User: The target is a multi-ubiquitin domain-containing protein from Bradyrhizobium: MTSQAIEDTEKKPDDHGKDFVEVSIDGKPKSIHRGSYTLPDLKQALGVDASLDLDVIEKDGAFHTIGDNERTTVKEGEKFISHVKKGGSS

The starting binder is a nanobody, numbered sequentially along its chain: QVQLVETGGGLVQTGGSLRLSCKASGRTSDIFEMGWFRQAPGKERDFVAKILWRVDFTTYADSVKGRFTISRDNASNMVYLLMNNLKPEDTAVYYCAAAGFENRKRPFSEKDNYWGQGTQVTVSS

Predicted starting complex, target first:
């Protein structure tokens, strides 16, 4: 489905499909615009509460928690998991 | 605590097939990743395949791609390894492994996994 993210409200191109990619958030498919996102914009595009952490699955299957100042380049097939923040070690 | 029990090992001829099963029990709600390793006599334990719980993600060692298939049943906490076109070099003890969510950032090959006792697979010529 076409995403209702911030990038959809700007200047979305004609609906060729090349500018939108399918990703996964918490195991559910989502269509969002390809490209570079700040963390807040990415959470909004994926429908993730701002208070949650967001992980991306790396190609070896390890999780990478996206940092507050980290930009993420979204491509076809990216997989994301949201979860509550953990403050520190026990 | 998570306990893993493997079944389905045995003796099979070259070109044959086997299906391994691994049942997880105990505190399974924390499992995010399961998979298989194998160890031939005198060799290090080698990664075979893994599957994630919360997303559709699988990966395989190059030596088994196209021949082995990992799958899961989340409701029963089962992971399966369908091994087709078996070769003598696939002979090994196969171990099921699982990792909890707190270990999600570590490579699956790290020693912090839960491990089963193993099941012997022997492929004869």

Expert: All the structures and binding effects discussed here are computed predictions, not measurements.

User: What is your call on Arg106Tyr in the binder's CDR3: keep, cut or indifferent?

Expert: Cut; predicted binding worsens. Arg106 has no steady contact with the target, yet the tyrosine mutant cannot be placed with confidence. The contacts don't explain the loss, and the starting design remains the baseline.

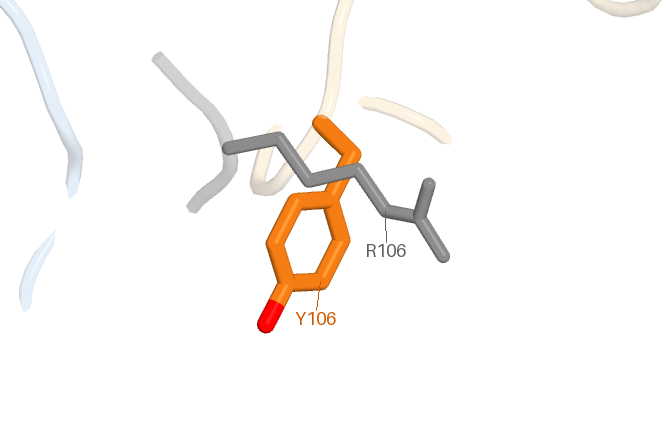
Arg106Tyr, with the old side chain gray and the new one orange; target residues, blue in these close-ups, are too distant to appear here. Throughout, dashed lines are the polar contacts of just the one model drawn; some don't hold up in repeat predictions, and the text doesn't count them.

User: In which direction does Phe101Ile, also in CDR3, push binding?

Expert: Downward, by prediction, so it is dropped. Phe101 rests against the target's His83, whereas the mutant has no reliable pose. A flat aromatic ring may suit the histidine better than a shorter, branched side chain.

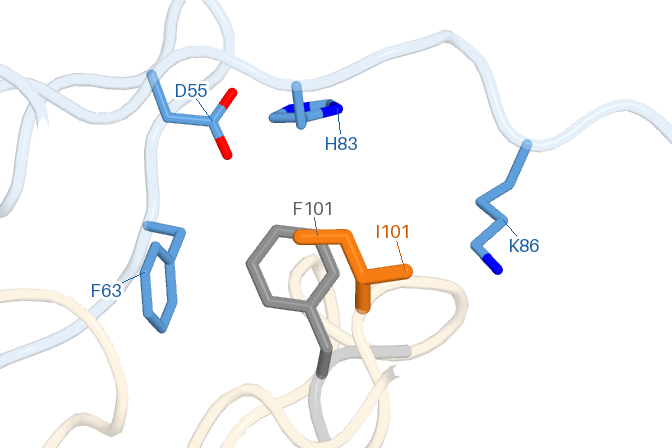
Phe101Ile with target residues Asp55, Phe63, His83 and Lys86.

User: Does Phe32Trp in CDR1 leave binding intact?

Expert: Yes, and it is predicted to improve it, making this mutant the baseline. Phe32 lies against the target's Phe63 alone, while the larger tryptophan also reaches Ile81 and His83, probably covering more of this largely nonpolar patch.

The pose shifts too. The binder's Leu52, Phe101 and Pro107 gain contact with the target's Ile81, Lys86 and Asp60, respectively. Meanwhile, the binder's Arg54 and Val55 leave Ile81, and its Asp56 loses a backbone hydrogen bond to the target's Lys79.

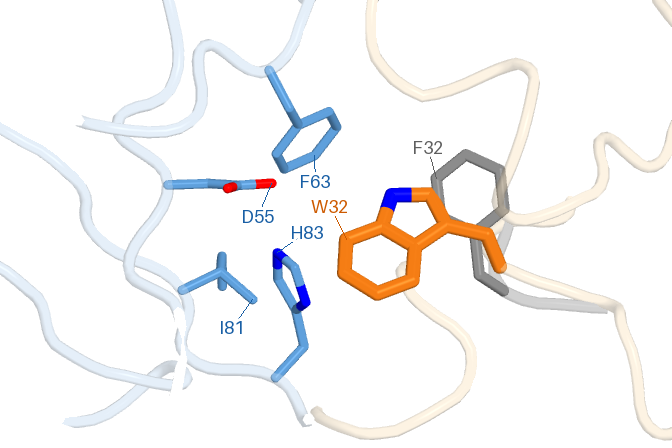
Phe32Trp, with the old binder laid onto the new pose, beside target residues Asp55, Phe63, Ile81 and His83.

User: Is Ala99Arg in CDR3 bad news for binding?

Expert: No, it is predicted to be good news, and Arg99 joins Trp32 in the baseline. Neither alanine nor arginine holds a steady contact with the target. Elsewhere, the binder's Phe57 gains packing against the target's Ser24 and Gly27, so the benefit may be indirect.

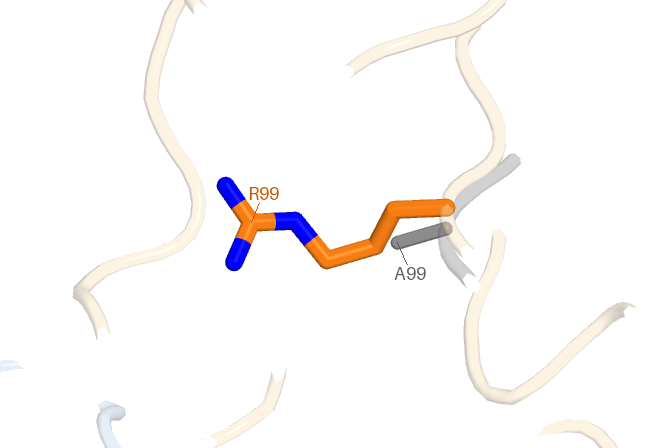
Ala99Arg, with no target residue near enough to draw.

User: Should Lys105Leu in CDR3 be kept or cut, or does it not matter?

Expert: Cut; modelled binding weakens. Lys105 only grazes the target's Ala62, Phe63 and Thr65, and leucine does the same while also brushing His64. It may be that leucine gives up a water-friendly charge without finding a pocket to fill.

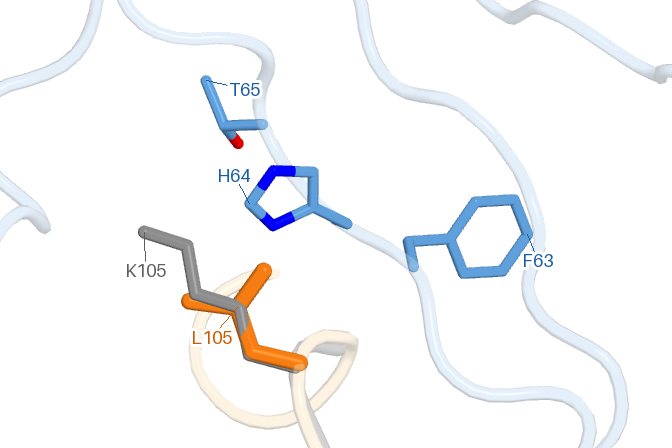
Lys105Leu with target residues Phe63, His64 and Thr65.

User: Which way does the reversion Trp32Phe move binding?

Expert: Sharply downward in the predictions, so Trp32 stays. In the baseline, tryptophan spans the target's Phe63 and Ile81, but phenylalanine retains only Phe63. The binder's Lys50 also loses its hydrogen bond to the backbone of the target's Gly61. Swaps in both directions now suggest that this patch prefers the larger ring.

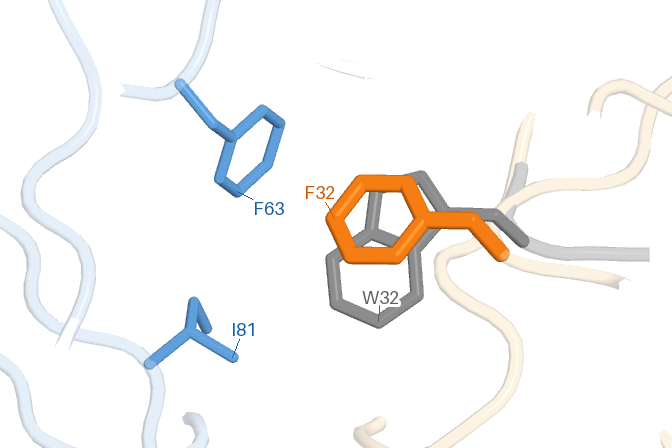
Trp32Phe with target residues Phe63 and Ile81.

User: Does binding stay intact with Lys105Leu/Arg106Tyr together?

Expert: No, the pair is predicted to impair it and is discarded. Before and after, position 105 skims the target's Ala62, Phe63 and Thr65, and position 106 skims Ala62. The binder's Phe57 also slips off the target's Gly27. Each substitution has fared worse alone, and combining them brings no rescue.

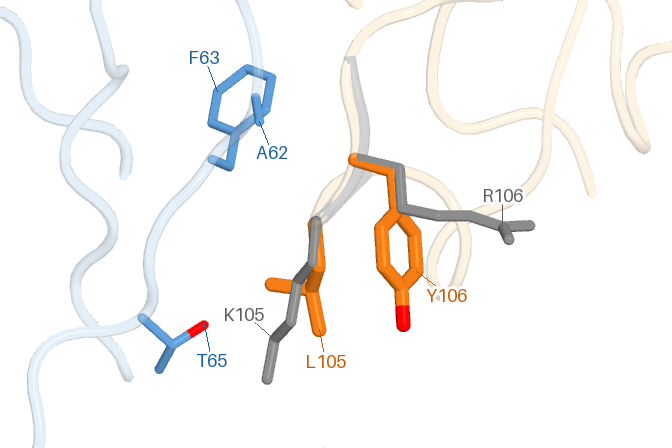
Lys105Leu/Arg106Tyr with target residues Ala62, Phe63 and Thr65.

User: Is Pro107Gly in CDR3 bad news?

Expert: Yes, very bad news for predicted binding, so proline stays. Pro107 sits against the target's Asp60, while the glycine mutant has no dependable placement. Proline restricts the backbone and glycine frees it, so the loop may lose its shape along with that contact.

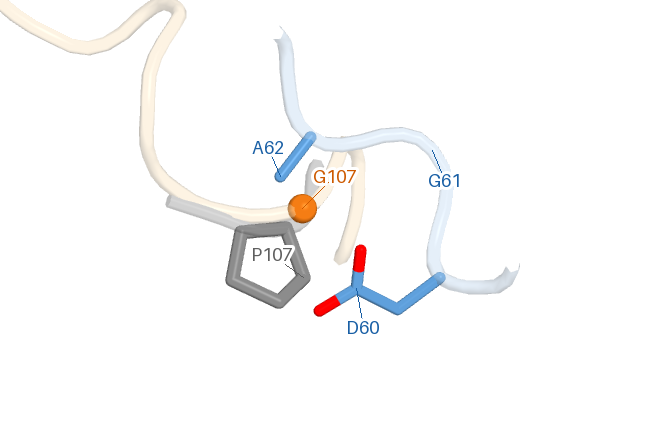
Pro107Gly with target residues Asp60, Gly61 and Ala62.

User: Keep, cut or indifferent for Glu33Phe in CDR1?

Expert: Cut; predicted binding worsens greatly. Glu33 makes only glancing contact with the target's Phe63, and with phenylalanine the binder's position becomes uncertain. Such a light contact hardly explains the loss, though a bulky ring might crowd the neighboring binder loops.

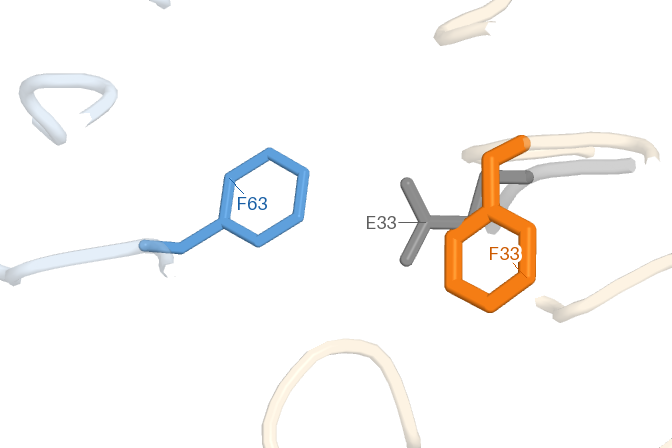
Glu33Phe with target residue Phe63.

User: Where does Arg106Leu take binding?

Expert: Downward, as modelled, and the baseline stands. Both side chains just brush the target's Ala62, but the binder's Phe57 loses its packing against the target's Ser24 and Gly27. Since tyrosine also fares worse here, arginine may help support the binding conformation.

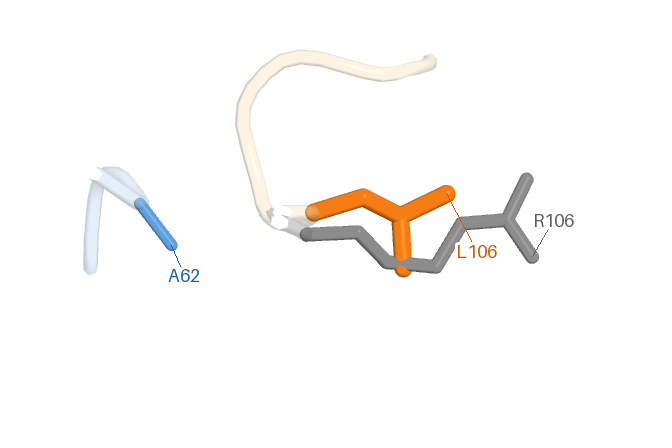
Arg106Leu with target residue Ala62.

User: Does Phe57Arg/Phe101Trp, in CDR2 and CDR3, leave binding intact?

Expert: No, it severely impairs predicted binding and is set aside. The binder's Phe57 nestles against the target's Ser24, Gly27, Ile57, Lys79 and Ile81, while Phe101 meets His83 and Lys86. The mutant yields no trustworthy pose. Arginine may be ill suited beside the isoleucines and a positive lysine, or tryptophan may be too large; their effects cannot be separated.

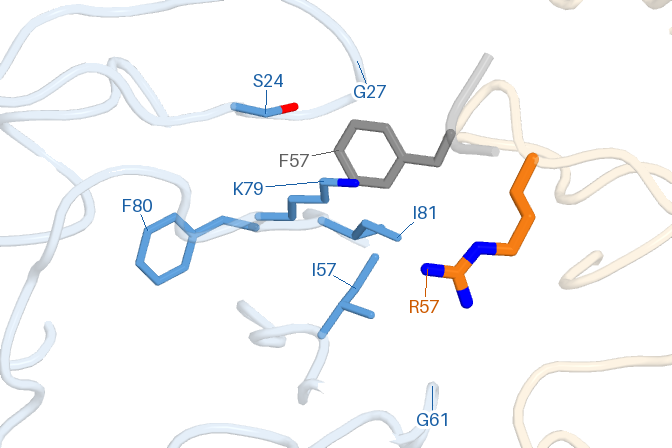
Phe57Arg with target residues Ser24, Gly27, Ile57, Lys79 and Ile81.

User: Does Leu52Met/Phe57Tyr, both in CDR2, spell trouble for binding?

Expert: No, binding is expected to improve, and both substitutions enter the baseline. Met52 lies against the target's Phe63 and Ile81, as leucine does. Tyr57 keeps the phenylalanine's packing and extends it to the target's Phe80. It also hydrogen-bonds to the target's Ser24 side chain and to the backbone of Ser24, Asp26, Gly27 and Phe80. Nearby, the binder's Val55 regains contact with Ile81.

Tyrosine plausibly suits a site with nonpolar surface for its ring and polar groups for its hydroxyl. Still, neither substitution is tested alone, so the credit belongs to the pair.

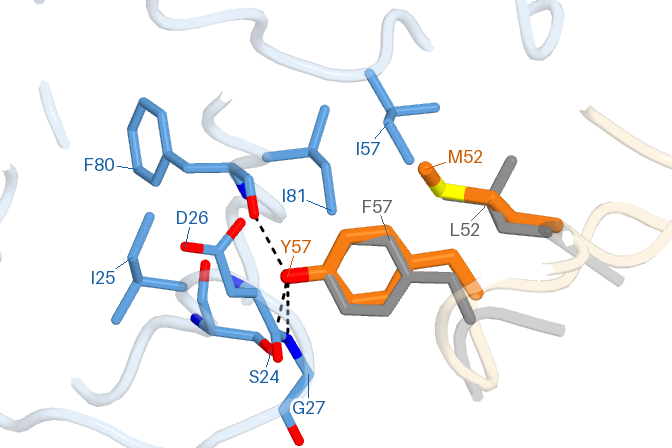
Leu52Met/Phe57Tyr with target residues Ser24, Asp26, Gly27, Ile57, Phe80 and Ile81.

User: What is the verdict on Thr58Ser/Phe101Arg, in CDR2 and CDR3?

Expert: Cut; computed binding falls steeply. Serine loses Thr58's faint contact with the target's Lys79. Arg101 still lies against the target's His83 and hydrogen-bonds to it and to the Val84 backbone, but gives up Lys86.

The binder's Trp32 gains His83, while its Lys50, Arg54 and Val55 lose packing against the target's Gly61, Ile81 and Gly27, respectively. The new hydrogen bonds apparently fail to offset the losses, although neither substitution can be singled out.

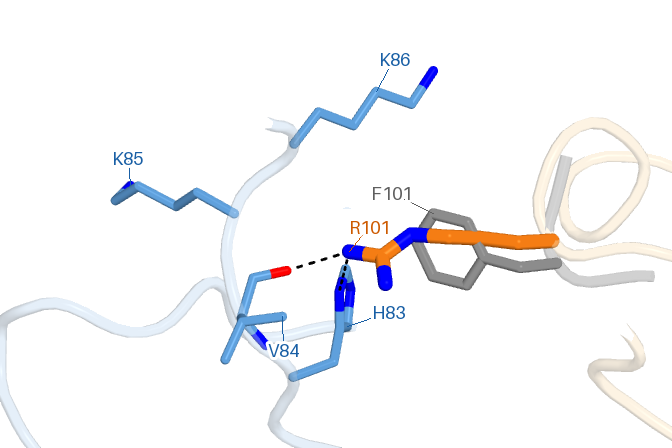
Phe101Arg with target residues His83, Val84, Lys85 and Lys86.

User: In which direction does Tyr57Ser push binding?

Expert: Far downward, according to the predictions, so tyrosine is retained. Its hydrogen bonds and packing disappear, and serine merely skirts the target's Asp60, Gly61 and Lys79. The pose shifts: the binder's Trp32 and Met52 meet the target's Ile57, Met52 trades Phe63 for Gly61, and Lys50 lets go of Gly61. A hydroxyl alone seems insufficient without the ring that fills the site and carries it to its partners.

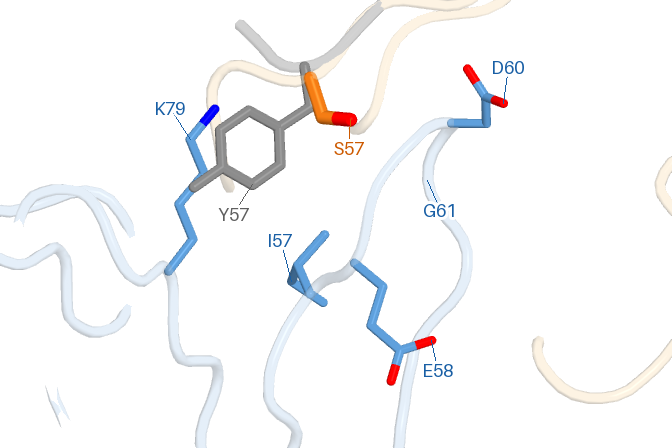
Tyr57Ser, with the old binder laid onto the new pose, beside target residues Ile57, Asp60, Gly61 and Lys79.

User: Does binding survive Arg104Met/Arg106Lys in CDR3 intact?

Expert: No, it is predicted to suffer badly, and the baseline is unchanged. Arg104 forms a salt bridge with the target's Asp55, hydrogen-bonds to Thr65, and lies against Phe63, to which it also bonds backbone to backbone. Arg106 scarcely reaches Ala62. The mutant settles into no convincing pose. Methionine cannot form that salt bridge, a plausible cause, but Lys106 may contribute too.

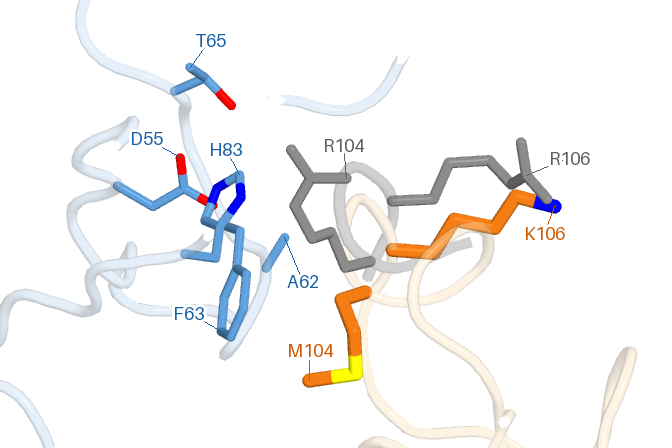
Arg104Met/Arg106Lys with target residues Asp55, Ala62, Phe63, Thr65 and His83.

User: Is Arg104Phe by itself bad news for binding?

Expert: Yes, the predicted loss is large, so arginine stays. The mutant's placement is again unreliable. A ring could in principle lie against the target's Phe63, but it offers neither a charge for Asp55 nor a side-chain hydrogen bond for Thr65. This single substitution suggests that Arg104's polar chemistry matters in its own right.

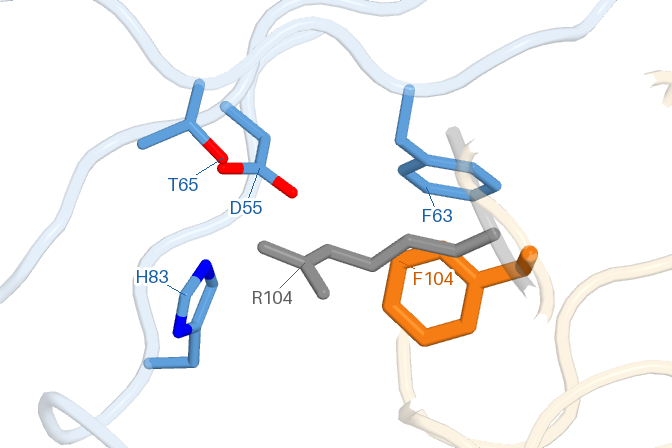
Arg104Phe, with the mutant laid onto the earlier pose, beside target residues Asp55, Phe63, Thr65 and His83.

User: Which design is best overall?

Expert: The one carrying Phe32Trp/Leu52Met/Phe57Tyr/Ala99Arg, which has a confidently modelled interface and is predicted to bind far better than the start.

Its sequence is: QVQLVETGGGLVQTGGSLRLSCKASGRTSDIWEMGWFRQAPGKERDFVAKIMWRVDYTTYADSVKGRFTISRDNASNMVYLLMNNLKPEDTAVYYCAARGFENRKRPFSEKDNYWGQGTQVTVSS

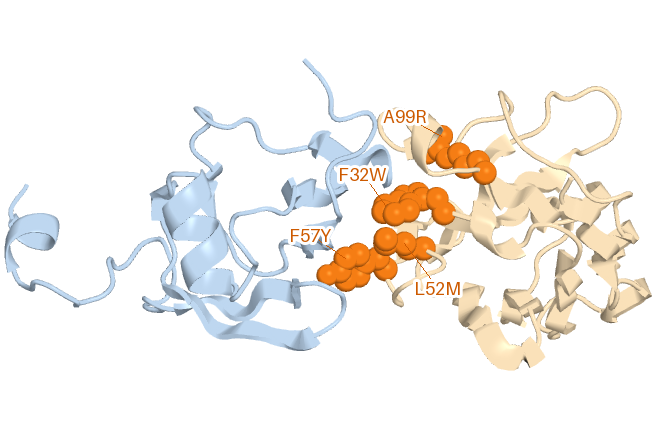
The final complex, with the target pale blue, the binder pale orange and side chains that differ from the start as orange spheres.

User: What does this target want from a binder?

Expert: The predictions favor broad nonpolar coverage of the target's Phe63 and Ile81, with tryptophan at binder position 32 and a side chain such as methionine at 52. At binder position 57 they favor an aromatic ring, with tyrosine in the best design reaching the target's backbone around Ser24, Gly27 and Phe80. The binder's Arg104 pairs with the target's Asp55, Phe101 rests on His83 and Lys86, and Pro107 meets Asp60. The binder's Arg54 salt bridge to Asp26 and Lys50 hydrogen bond to Gly61 also feature, though neither residue is varied.

The predictions also favor arginine at binder positions 99 and 106, despite little or no direct contact. They argue against shrinking 32 or 57, removing the charge at 104, replacing Phe101 with isoleucine or Pro107 with glycine, and swapping the charged residues at 33, 105 and 106 for bulky hydrophobic ones.